Nanobody design against a Bacteroidota NadR/Ttd14 AAA domain-containing protein

The starting design is a 120-residue nanobody (VHH) modelled against a NadR/Ttd14 AAA domain-containing protein from Bacteroidota, whose sequence here may cover only one domain. All structures and changes in binding described here are predictions, not measurements. Residues are numbered sequentially along each chain, not by an antibody scheme.

Target: MKYQNENFYILTGGPGVGKTSVLNELEKSGYTVMPETARAIIKEQMATGGEALPWKSKEIYMQLMVEASAESYREAISKNSLLPVFFDRGILDAVCYARMVGLDLSNEIQEIAEHYQYNTKIFIFPPWQAIYETDEERKQDWKEAEATFEAMKKTYQDYGYEIIEVPKDTVEKRKEFIINRIKQNTSDED

Starting nanobody: DVQLVESGGGLVQAGGSLGLSCAASGTFTLILDAGWYRQAPGKQREMVATSLSESLIRYADSAKGRFTISRDNAKNTVYLQMNSLKPEDTAVYYCNYLILTSSRILELYWGQGTQVTVSS

Structure prediction before any mutation:
Amino acid sequence: MKYQNENFYILTGGPGVGKTSVLNELEKSGYTVMPETARAIIKEQMATGGEALPWKSKEIYMQLMVEASAESYREAISKNSLLPVFFDRGILDAVCYARMVGLDLSNEIQEIAEHYQYNTKIFIFPPWQAIYETDEERKQDWKEAEATFEAMKKTYQDYGYEIIEVPKDTVEKRKEFIINRIKQNTSDED
Amino acid sequence: DVQLVESGGGLVQAGGSLGLSCAASGTFTLILDAGWYRQAPGKQREMVATSLSESLIRYADSAKGRFTISRDNAKNTVYLQMNSLKPEDTAVYYCNYLILTSSRILELYWGQGTQVTVSS
Repeated sequence: MKYQNENFYILTGGPGVGKTSVLNELEKSGYTVMPETARAIIKEQMATGGEALPWKSKEIYMQLMVEASAESYREAISKNSLLPVFFDRGILDAVCYARMVGLDLSNEIQEIAEHYQYNTKIFIFPPWQAIYETDEERKQDWKEAEATFEAMKKTYQDYGYEIIEVPKDTVEKRKEFIINRIKQNTSDED
Repeated sequence: DVQLVESGGGLVQAGGSLGLSCAASGTFTLILDAGWYRQAPGKQREMVATSLSESLIRYADSAKGRFTISRDNAKNTVYLQMNSLKPEDTAVYYCNYLILTSSRILELYWGQGTQVTVSS
């Protein structure tokens, strides 16, 4: 059985693809934005000496990603927004991480991934080769960025979602692209 | 409809223990997860413990090692065992459930709350 909230839209992609700037502009336009959980997990674990870090325990980190994403989903429900709610990544980003690092999914995690559903249209931000070749601080080379992008697409598609690549463009035009695709999607219900 | 009934609150001295329970009743297809939250006077509601599944459990730092969340799926009941209670644990405690309704919608239900008071 597949469940979804038609109002919950995922924006996903690797680091350094301009996703955060677009989410900030969506929030300024009056939309609810649910922030990324992964960066907060890393910051908290480093501050407390925890083990749920990608370089310490991949499995514990993945489990915390699932838990934090599920909490973000619950928070979005309780807001009861009449407008689209945009998520900075979702539960399936944790599933994608698990696949990429060779972790097996427990039946419990697979059930969570199947039941916590978003709108079927997933907006993914492709990597920009020039950005990755010049940004040593992200510690992710172009080859890894490309592999991550393809793995994210495959993971969402395996769970029945439709991938919509956000064009490489200005922040304003990327925002307009997303809003127009959402309006097109909802107007088909009339 | 779904109804949540919390019980087990009350007054206890510092160092003591209390057990809270929250029973869900009504018409629903599946309970996905359950949690305990608390709100002290003048503060925002905060997570205490959540059970995303029987094995995926999260505690707030303030609760780790002292509180235990558990579920009885046959009774549709979630519990919070609170040990080594401190005055700062004084709050209204709320349970919630994320429930799949028969109309295939995920809905979050909150209990009405139970007062826990820890005296020094």

The nanobody sits across two helical stretches of the target and the loop residue Tyr116. In CDR1, Leu32 rests against target His115 and Tyr116, while Asp33 forms a salt bridge with target Arg74 and a hydrogen bond with Tyr116. In CDR2, Leu52 lies among target Glu67, Ala70 and Ile112, Leu56 meets Gln63, and Ser53 and Ser55 hydrogen-bond to Glu108. In CDR3, Asn96 hydrogen-bonds to target Arg74, and Leu98 and Leu106 lean on Tyr116 and Tyr73, respectively. Framework Tyr37 hydrogen-bonds to target Glu71, and framework Asp61 lies near the like-charged Glu44.

Each round mutates the baseline, the best design so far, and is compared with it. Mutations always refer to the nanobody.

Round 1. L52A shortens the CDR2 leucine that lies among target Glu67, Ala70 and Ile112. Applied to this binder, it is predicted to yield a much looser complex, and the baseline stands. The mutant cannot be placed on the target with confidence. Leucine probably fills the space between the two helical stretches, which a lone methyl group would leave empty.

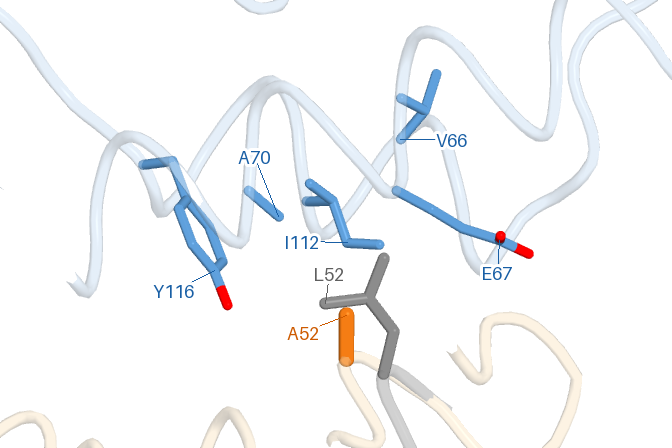
L52A beside target Glu67, Ala70 and Ile112, with the old side chain in gray, the new one in orange and target residues in blue. Only one of the repeated predictions is pictured each time, with dashes for its possible hydrogen bonds; the text counts only contacts that most of the models share.

Round 2. S53T adds a methyl group to the CDR2 serine that touches and hydrogen-bonds to target Glu108. Predicted binding gets better, and Thr53 joins the baseline. It still rests against Glu108, although the hydrogen bond is absent from this model. In CDR3, Leu100 gains contact with target His115, and Leu108 with target Ile77. The branched side chain may steady CDR2 and let the whole nanobody seat more closely.

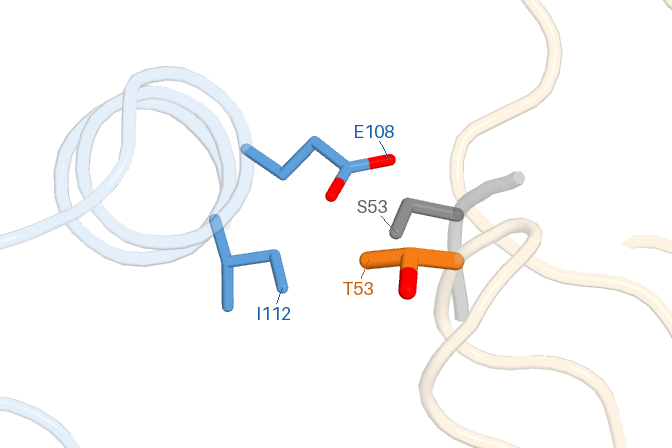
S53T with target Glu108 and Ile112.

Round 3. D33S removes the charge from the CDR1 residue that pairs with target Arg74 and hydrogen-bonds to Tyr116. The predicted consequence is weakened binding, so Asp33 stays. Serine hydrogen-bonds to both partners, but the salt bridge is gone and the nanobody shifts. Its Leu52 loses target Val66 and Ile112, and its Leu56 loses Gln63. A neutral hydrogen bond seems to anchor this spot less well than a carboxylate.

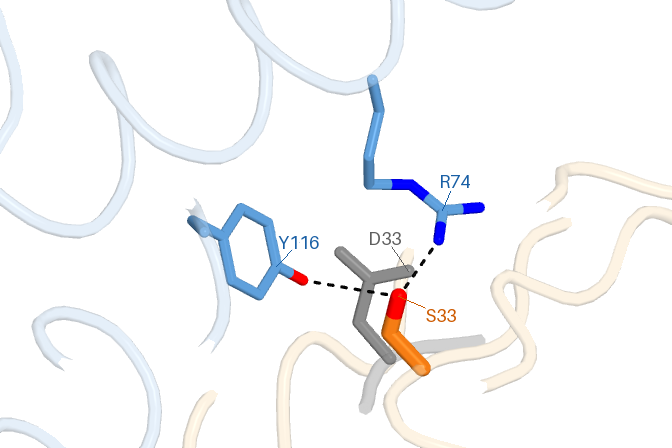
D33S with target Arg74 and Tyr116.

Round 4. L30T puts a smaller, polar residue in place of a CDR1 leucine that only grazes target His115. The mutation destabilizes the modelled complex and is dropped. Thr30 makes no lasting contact with the target. So light a touch explains little by its loss, and leucine may also help shape CDR1.

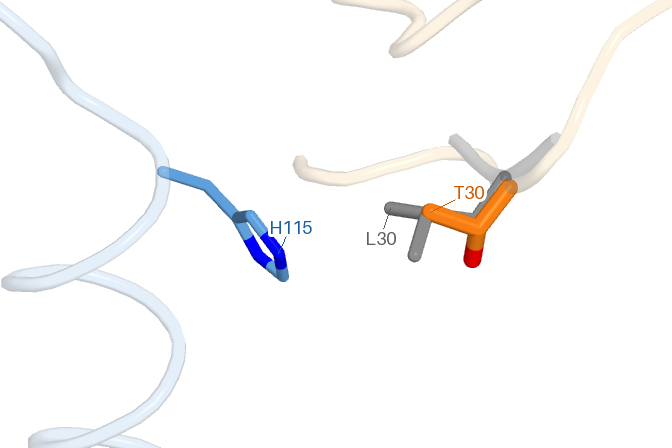
L30T with target His115.

Round 5. T53I+N96D changes the CDR2 threonine resting against target Glu108 and the CDR3 asparagine that hydrogen-bonds to target Arg74. The predicted effect on binding is strongly unfavorable, and neither is kept. No reliable binding geometry emerges. Isoleucine offers Glu108 no hydroxyl, and Asp96, though opposite in charge to Arg74, may crowd the nanobody's own Asp33 with more negative charge. Either could be responsible.

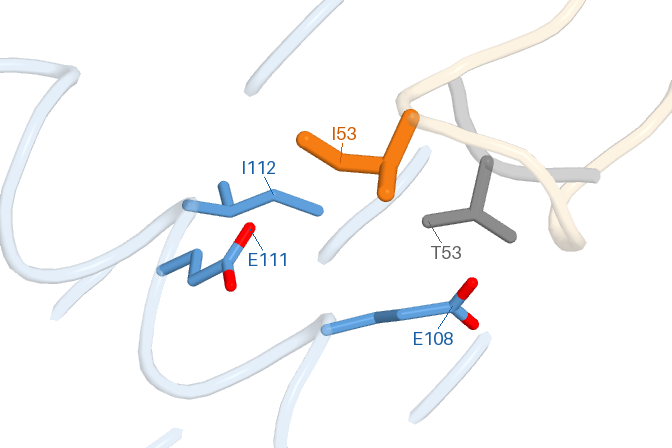
T53I with target Glu108, Glu111 and Ile112.

Round 6. L56S+N96D replaces the CDR2 leucine touching target Gln63 and again alters the asparagine bonded to target Arg74. The pair greatly weakens predicted binding, leaving the baseline unchanged. The nanobody's placement is again uncertain. N96D is common to this round and the previous one, which makes it suspect, but it is not tested alone, and serine also gives up leucine's nonpolar surface.

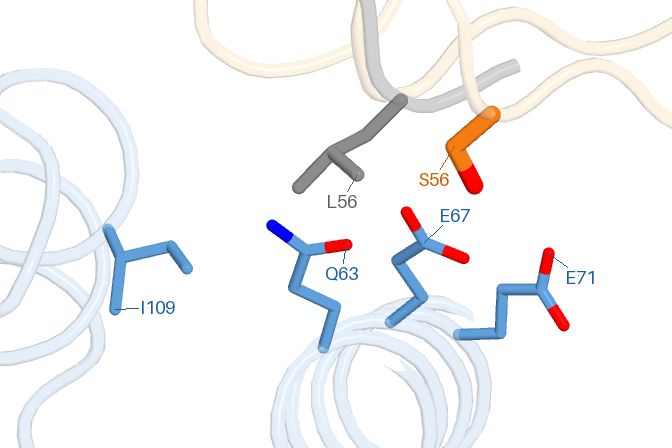
L56S with target Gln63, Glu67, Glu71 and Ile109.

Round 7. L56F+L98R swaps the leucine at target Gln63 for an aromatic residue and the CDR3 leucine at target Tyr116 for a cation. Together they yield a far looser binder in the prediction and are discarded. The model finds no convincing fit. Arg98 would bring positive charge close to target Arg74, a plausible source of repulsion, though the bulk of Phe56 could also interfere.

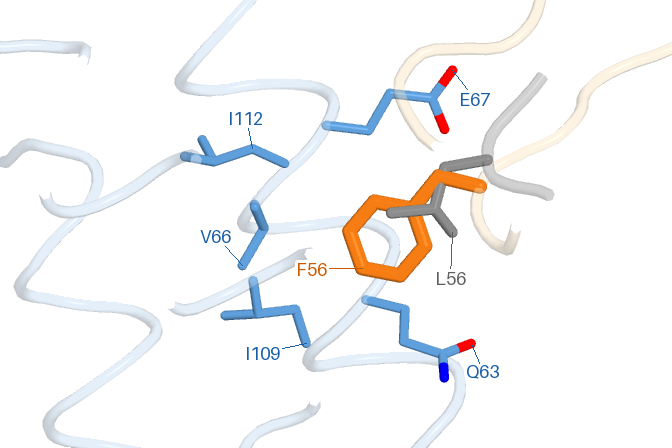
L56F with target Gln63, Val66, Glu67 and Ile112.

Round 8. R104G+L108I changes two CDR3 residues: an arginine that brushes target His115 and a leucine lying against target Arg74, Ile77 and Ser78. Binding is predicted to get better, and both enter the baseline. Gly104 lightly touches target Tyr3, while Ile108 keeps Arg74 and Ile77 but leaves Ser78. These contacts do not explain the gain. Glycine may ease the turn of the loop, or isoleucine may suit the neighboring strand, and their shares cannot be separated.

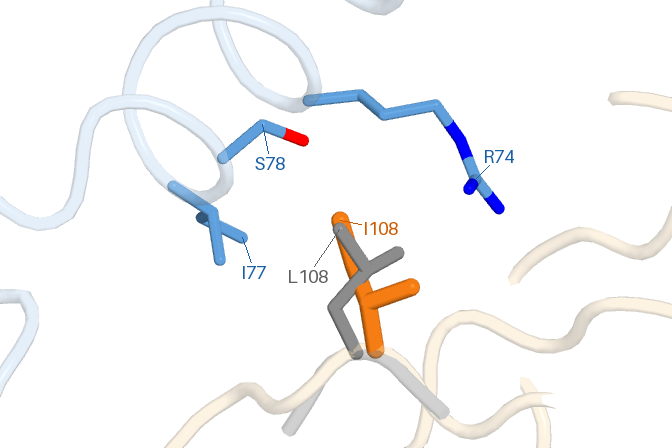
L108I with target Arg74, Ile77 and Ser78.

Round 9. L52F enlarges the leucine seated among target Glu67, Ala70 and Ile112. The consequence is sharply weakened binding in the model, so Leu52 remains. The ring lies against target Ala70, Glu71 and Arg74, away from Ile112. Nanobody Tyr37 and Thr50 pick up Arg74, and Leu100 picks up Tyr3, but the salt bridge from nanobody Arg58 to target Glu71 is lost. Taken with L52A, this suggests a space that leucine fills and phenylalanine cannot fit.

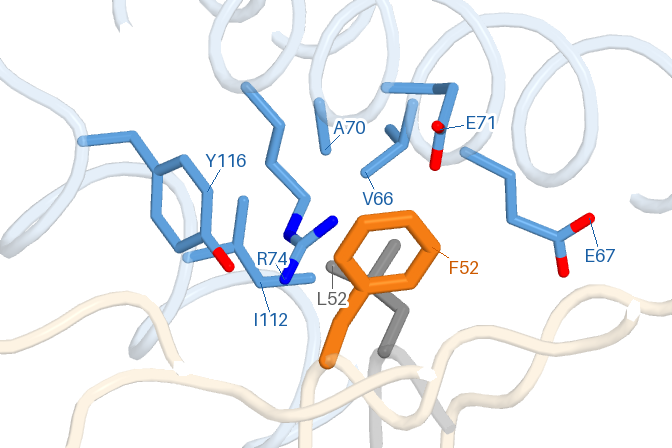
L52F with target Glu67, Ala70, Glu71, Arg74 and Ile112.

Round 10. L98G+I105Y alters the CDR3 leucine against target Tyr116 and the isoleucine against target Tyr3. The predicted complex is greatly destabilized, and the pair is set aside. Tyr105 touches both Tyr3 and Asn5 of the target, whereas Gly98 only skims Arg74. Losing the leucine's cover over Tyr116 is the likelier cause, consistent with round 7, although neither round isolates position 98.

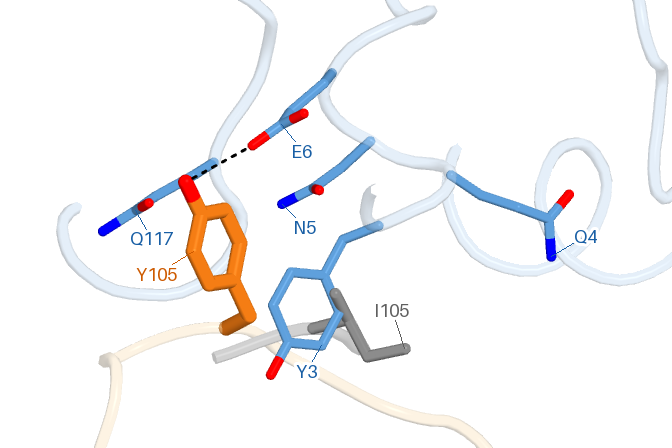
I105Y with target Tyr3, Gln4, Asn5 and Gln117.

Round 11. R58Y+L100R replaces the CDR2 arginine that forms a salt bridge with target Glu71 and a CDR3 leucine in faint contact with target His115. The expected effect on binding is highly unfavorable, and the baseline holds. Tyr58 settles against target Glu67, which nanobody Leu56 no longer touches, and Arg100 stays marginal at His115. The lost charge pair is the most evident explanation, but the new charge at position 100 may contribute.

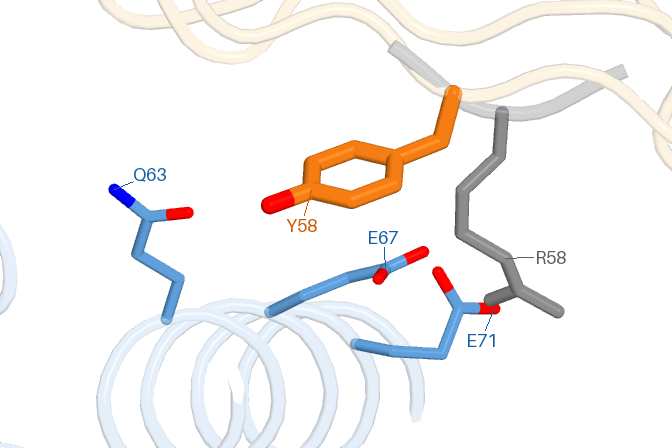
R58Y with target Gln63, Glu67 and Glu71.

Round 12. L56R+S103N changes the leucine now touching target Gln63 and Glu67, along with a CDR3 serine that grazes target Tyr3. This weakens predicted binding by a wide margin and is not carried forward. Arg56 keeps both contacts and adds a salt bridge to Glu67, while Asn103 remains peripheral. The contacts do not account for the loss. An exposed salt bridge may not repay the cost of ordering and desolvating an arginine, or Asn103 may disturb its loop.

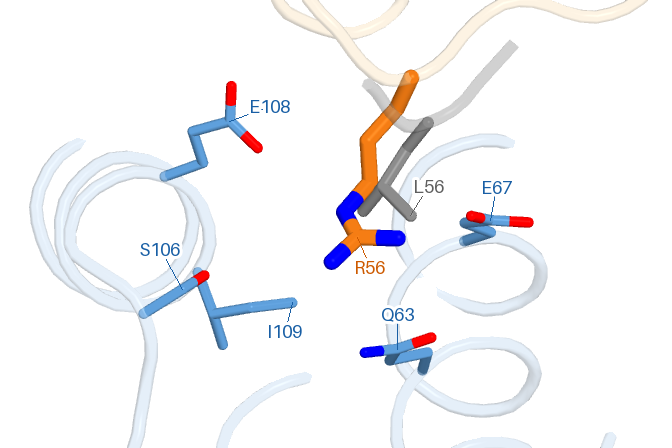
L56R with target Gln63, Glu67, Glu108 and Ile109.

Round 13. L30F puts an aromatic ring on the CDR1 position that skims target His115. It yields a looser predicted binder, so Leu30 stays. Phe30 does make fuller contact with His115, nanobody Leu52 gains target Tyr116, and Leu100 gains Met1 and Tyr3. However, Arg58 loses its salt bridge to target Glu71. The ring may nudge the nanobody off its preferred seat, and with threonine also losing ground, leucine looks the best fit of the three.

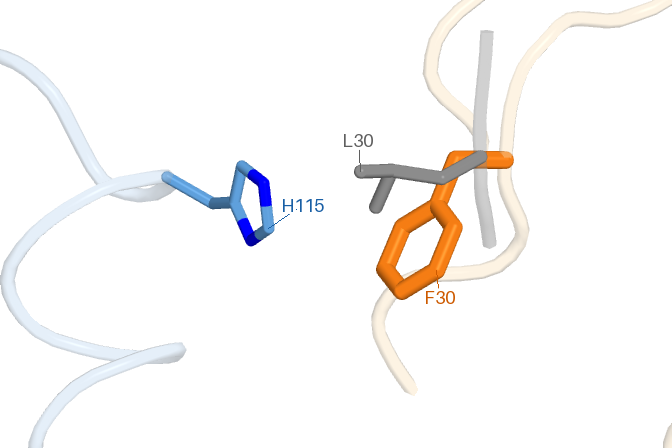
L30F with target His115.

Round 14. D33E+I57V lengthens the acid that engages target Arg74 and Tyr116 and trims a CDR2 isoleucine with no stable target contact. Predicted binding stays about where it was, and the baseline is retained. Glu33 preserves the salt bridge and hydrogen bond, with its side chain now leaning on Tyr116 instead of Arg74. Val57 makes no lasting contact either. Compared with D33S, this suggests that charge matters more than exact length at position 33.

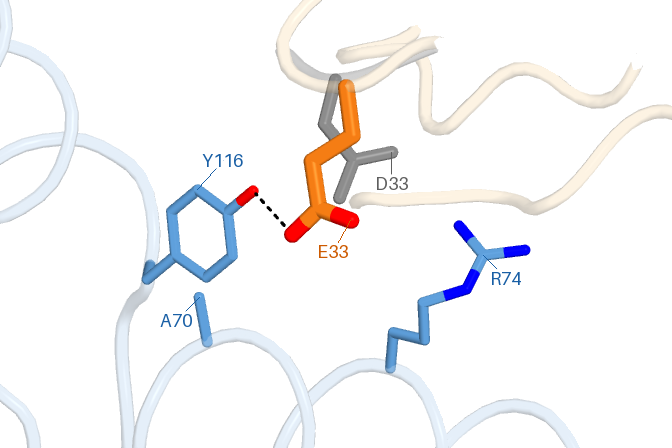
D33E with target Ala70, Arg74 and Tyr116.

Round 15. L100Q+L106N places amides at two CDR3 leucines, the first brushing target His115 and the second lying against target Tyr73 and Tyr116. The predicted consequence is strengthened binding, and both join the baseline. Gln100 still makes only light contact with His115. Asn106 hydrogen-bonds to the target's Tyr73 and His115 backbone, and its own backbone bonds to target Asn5. An amide can satisfy polar groups that leucine merely covers, so this network probably explains the gain, though Gln100 may share in it.

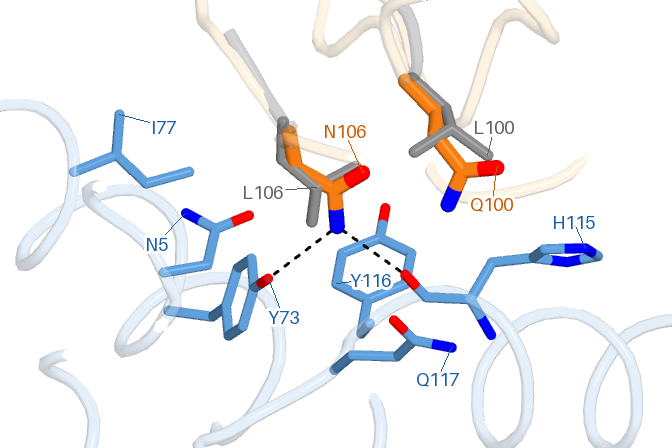
L100Q+L106N with target Asn5, Tyr73, His115 and Tyr116.

Round 16. D33W+N106S replaces the aspartate bound to target Arg74 and Tyr116 and the asparagine bonded to target Asn5, Tyr73 and His115. The modelled complex is heavily destabilized, and both are rejected. Trp33 spreads over target Ala70, Glu71 and Arg74 without a salt bridge, and Ser106 only grazes Asn5, Tyr73 and Ile77. Nanobody Leu32 gains a backbone hydrogen bond to target Tyr116 and Ile108 regains Ser78, while Glu54 loses its backbone bond to target Glu108. Two polar anchors disappear together, and the added contacts apparently cannot replace them.

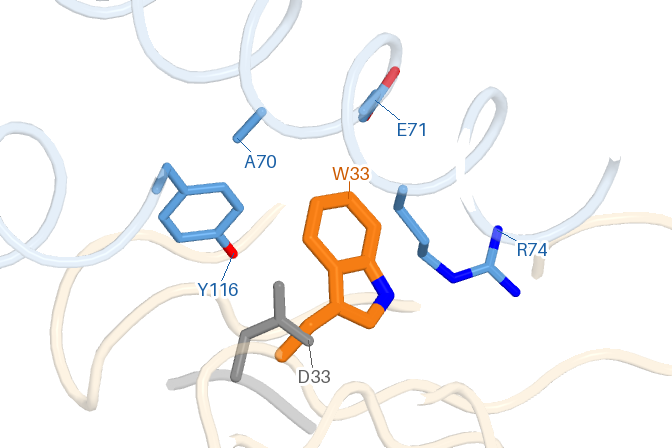
D33W with target Ala70, Glu71, Arg74 and Tyr116.

The best design is the baseline from round 15, carrying S53T+L100Q+R104G+L106N+L108I. It is predicted to bind far better than the starting nanobody, and its interface is modelled with confidence.

Final nanobody: DVQLVESGGGLVQAGGSLGLSCAASGTFTLILDAGWYRQAPGKQREMVATSLTESLIRYADSAKGRFTISRDNAKNTVYLQMNSLKPEDTAVYYCNYLIQTSSGINEIYWGQGTQVTVSS

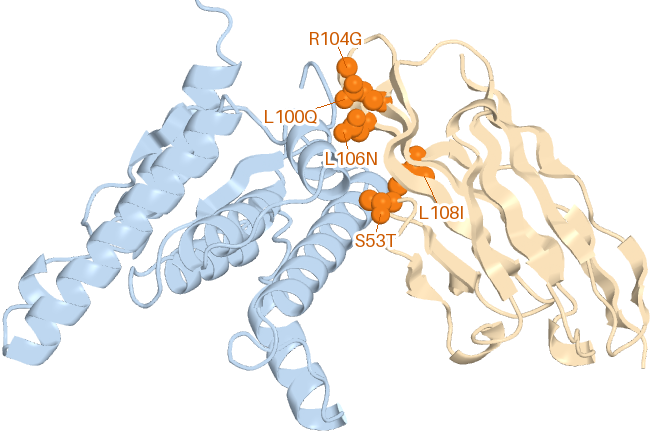
The final complex, with the target in pale blue, the nanobody in pale orange and the side chains that differ from the start as orange spheres.

For this target, the predictions favor a mid-sized aliphatic residue between the helices, flanked by well-matched polar anchors. The clearest evidence is for nanobody Leu52, which in the final model touches target Glu67, Ala70, Ile112 and Tyr116, and for an acid at position 33 facing target Arg74 and Tyr116. Threonine is preferred to serine at position 53, where it finally both touches and hydrogen-bonds to target Glu108, with Ser55 bonding alongside. Leucine is favored at position 30, which joins Leu32 against target His115.

On the less direct evidence of paired mutations, the predictions also favor nanobody Arg58 opposite target Glu71, neutral Asn96 and nonpolar Leu98 around Arg74 and Tyr116, Leu56 in CDR2, and Asn106 linking Asn5, Tyr73 and the His115 backbone. Nanobody Ile105 and Ile108 cover target Tyr3 and Ile77, and Gln100 and Gly104 are worth keeping with the mutations they accompanied. The predictions argue against alanine or phenylalanine at position 52, against losing the charge at position 33, and against seeking extra contact through bulk, since the phenylalanines at 30 and 52 each gain contacts while losing the salt bridge to target Glu71.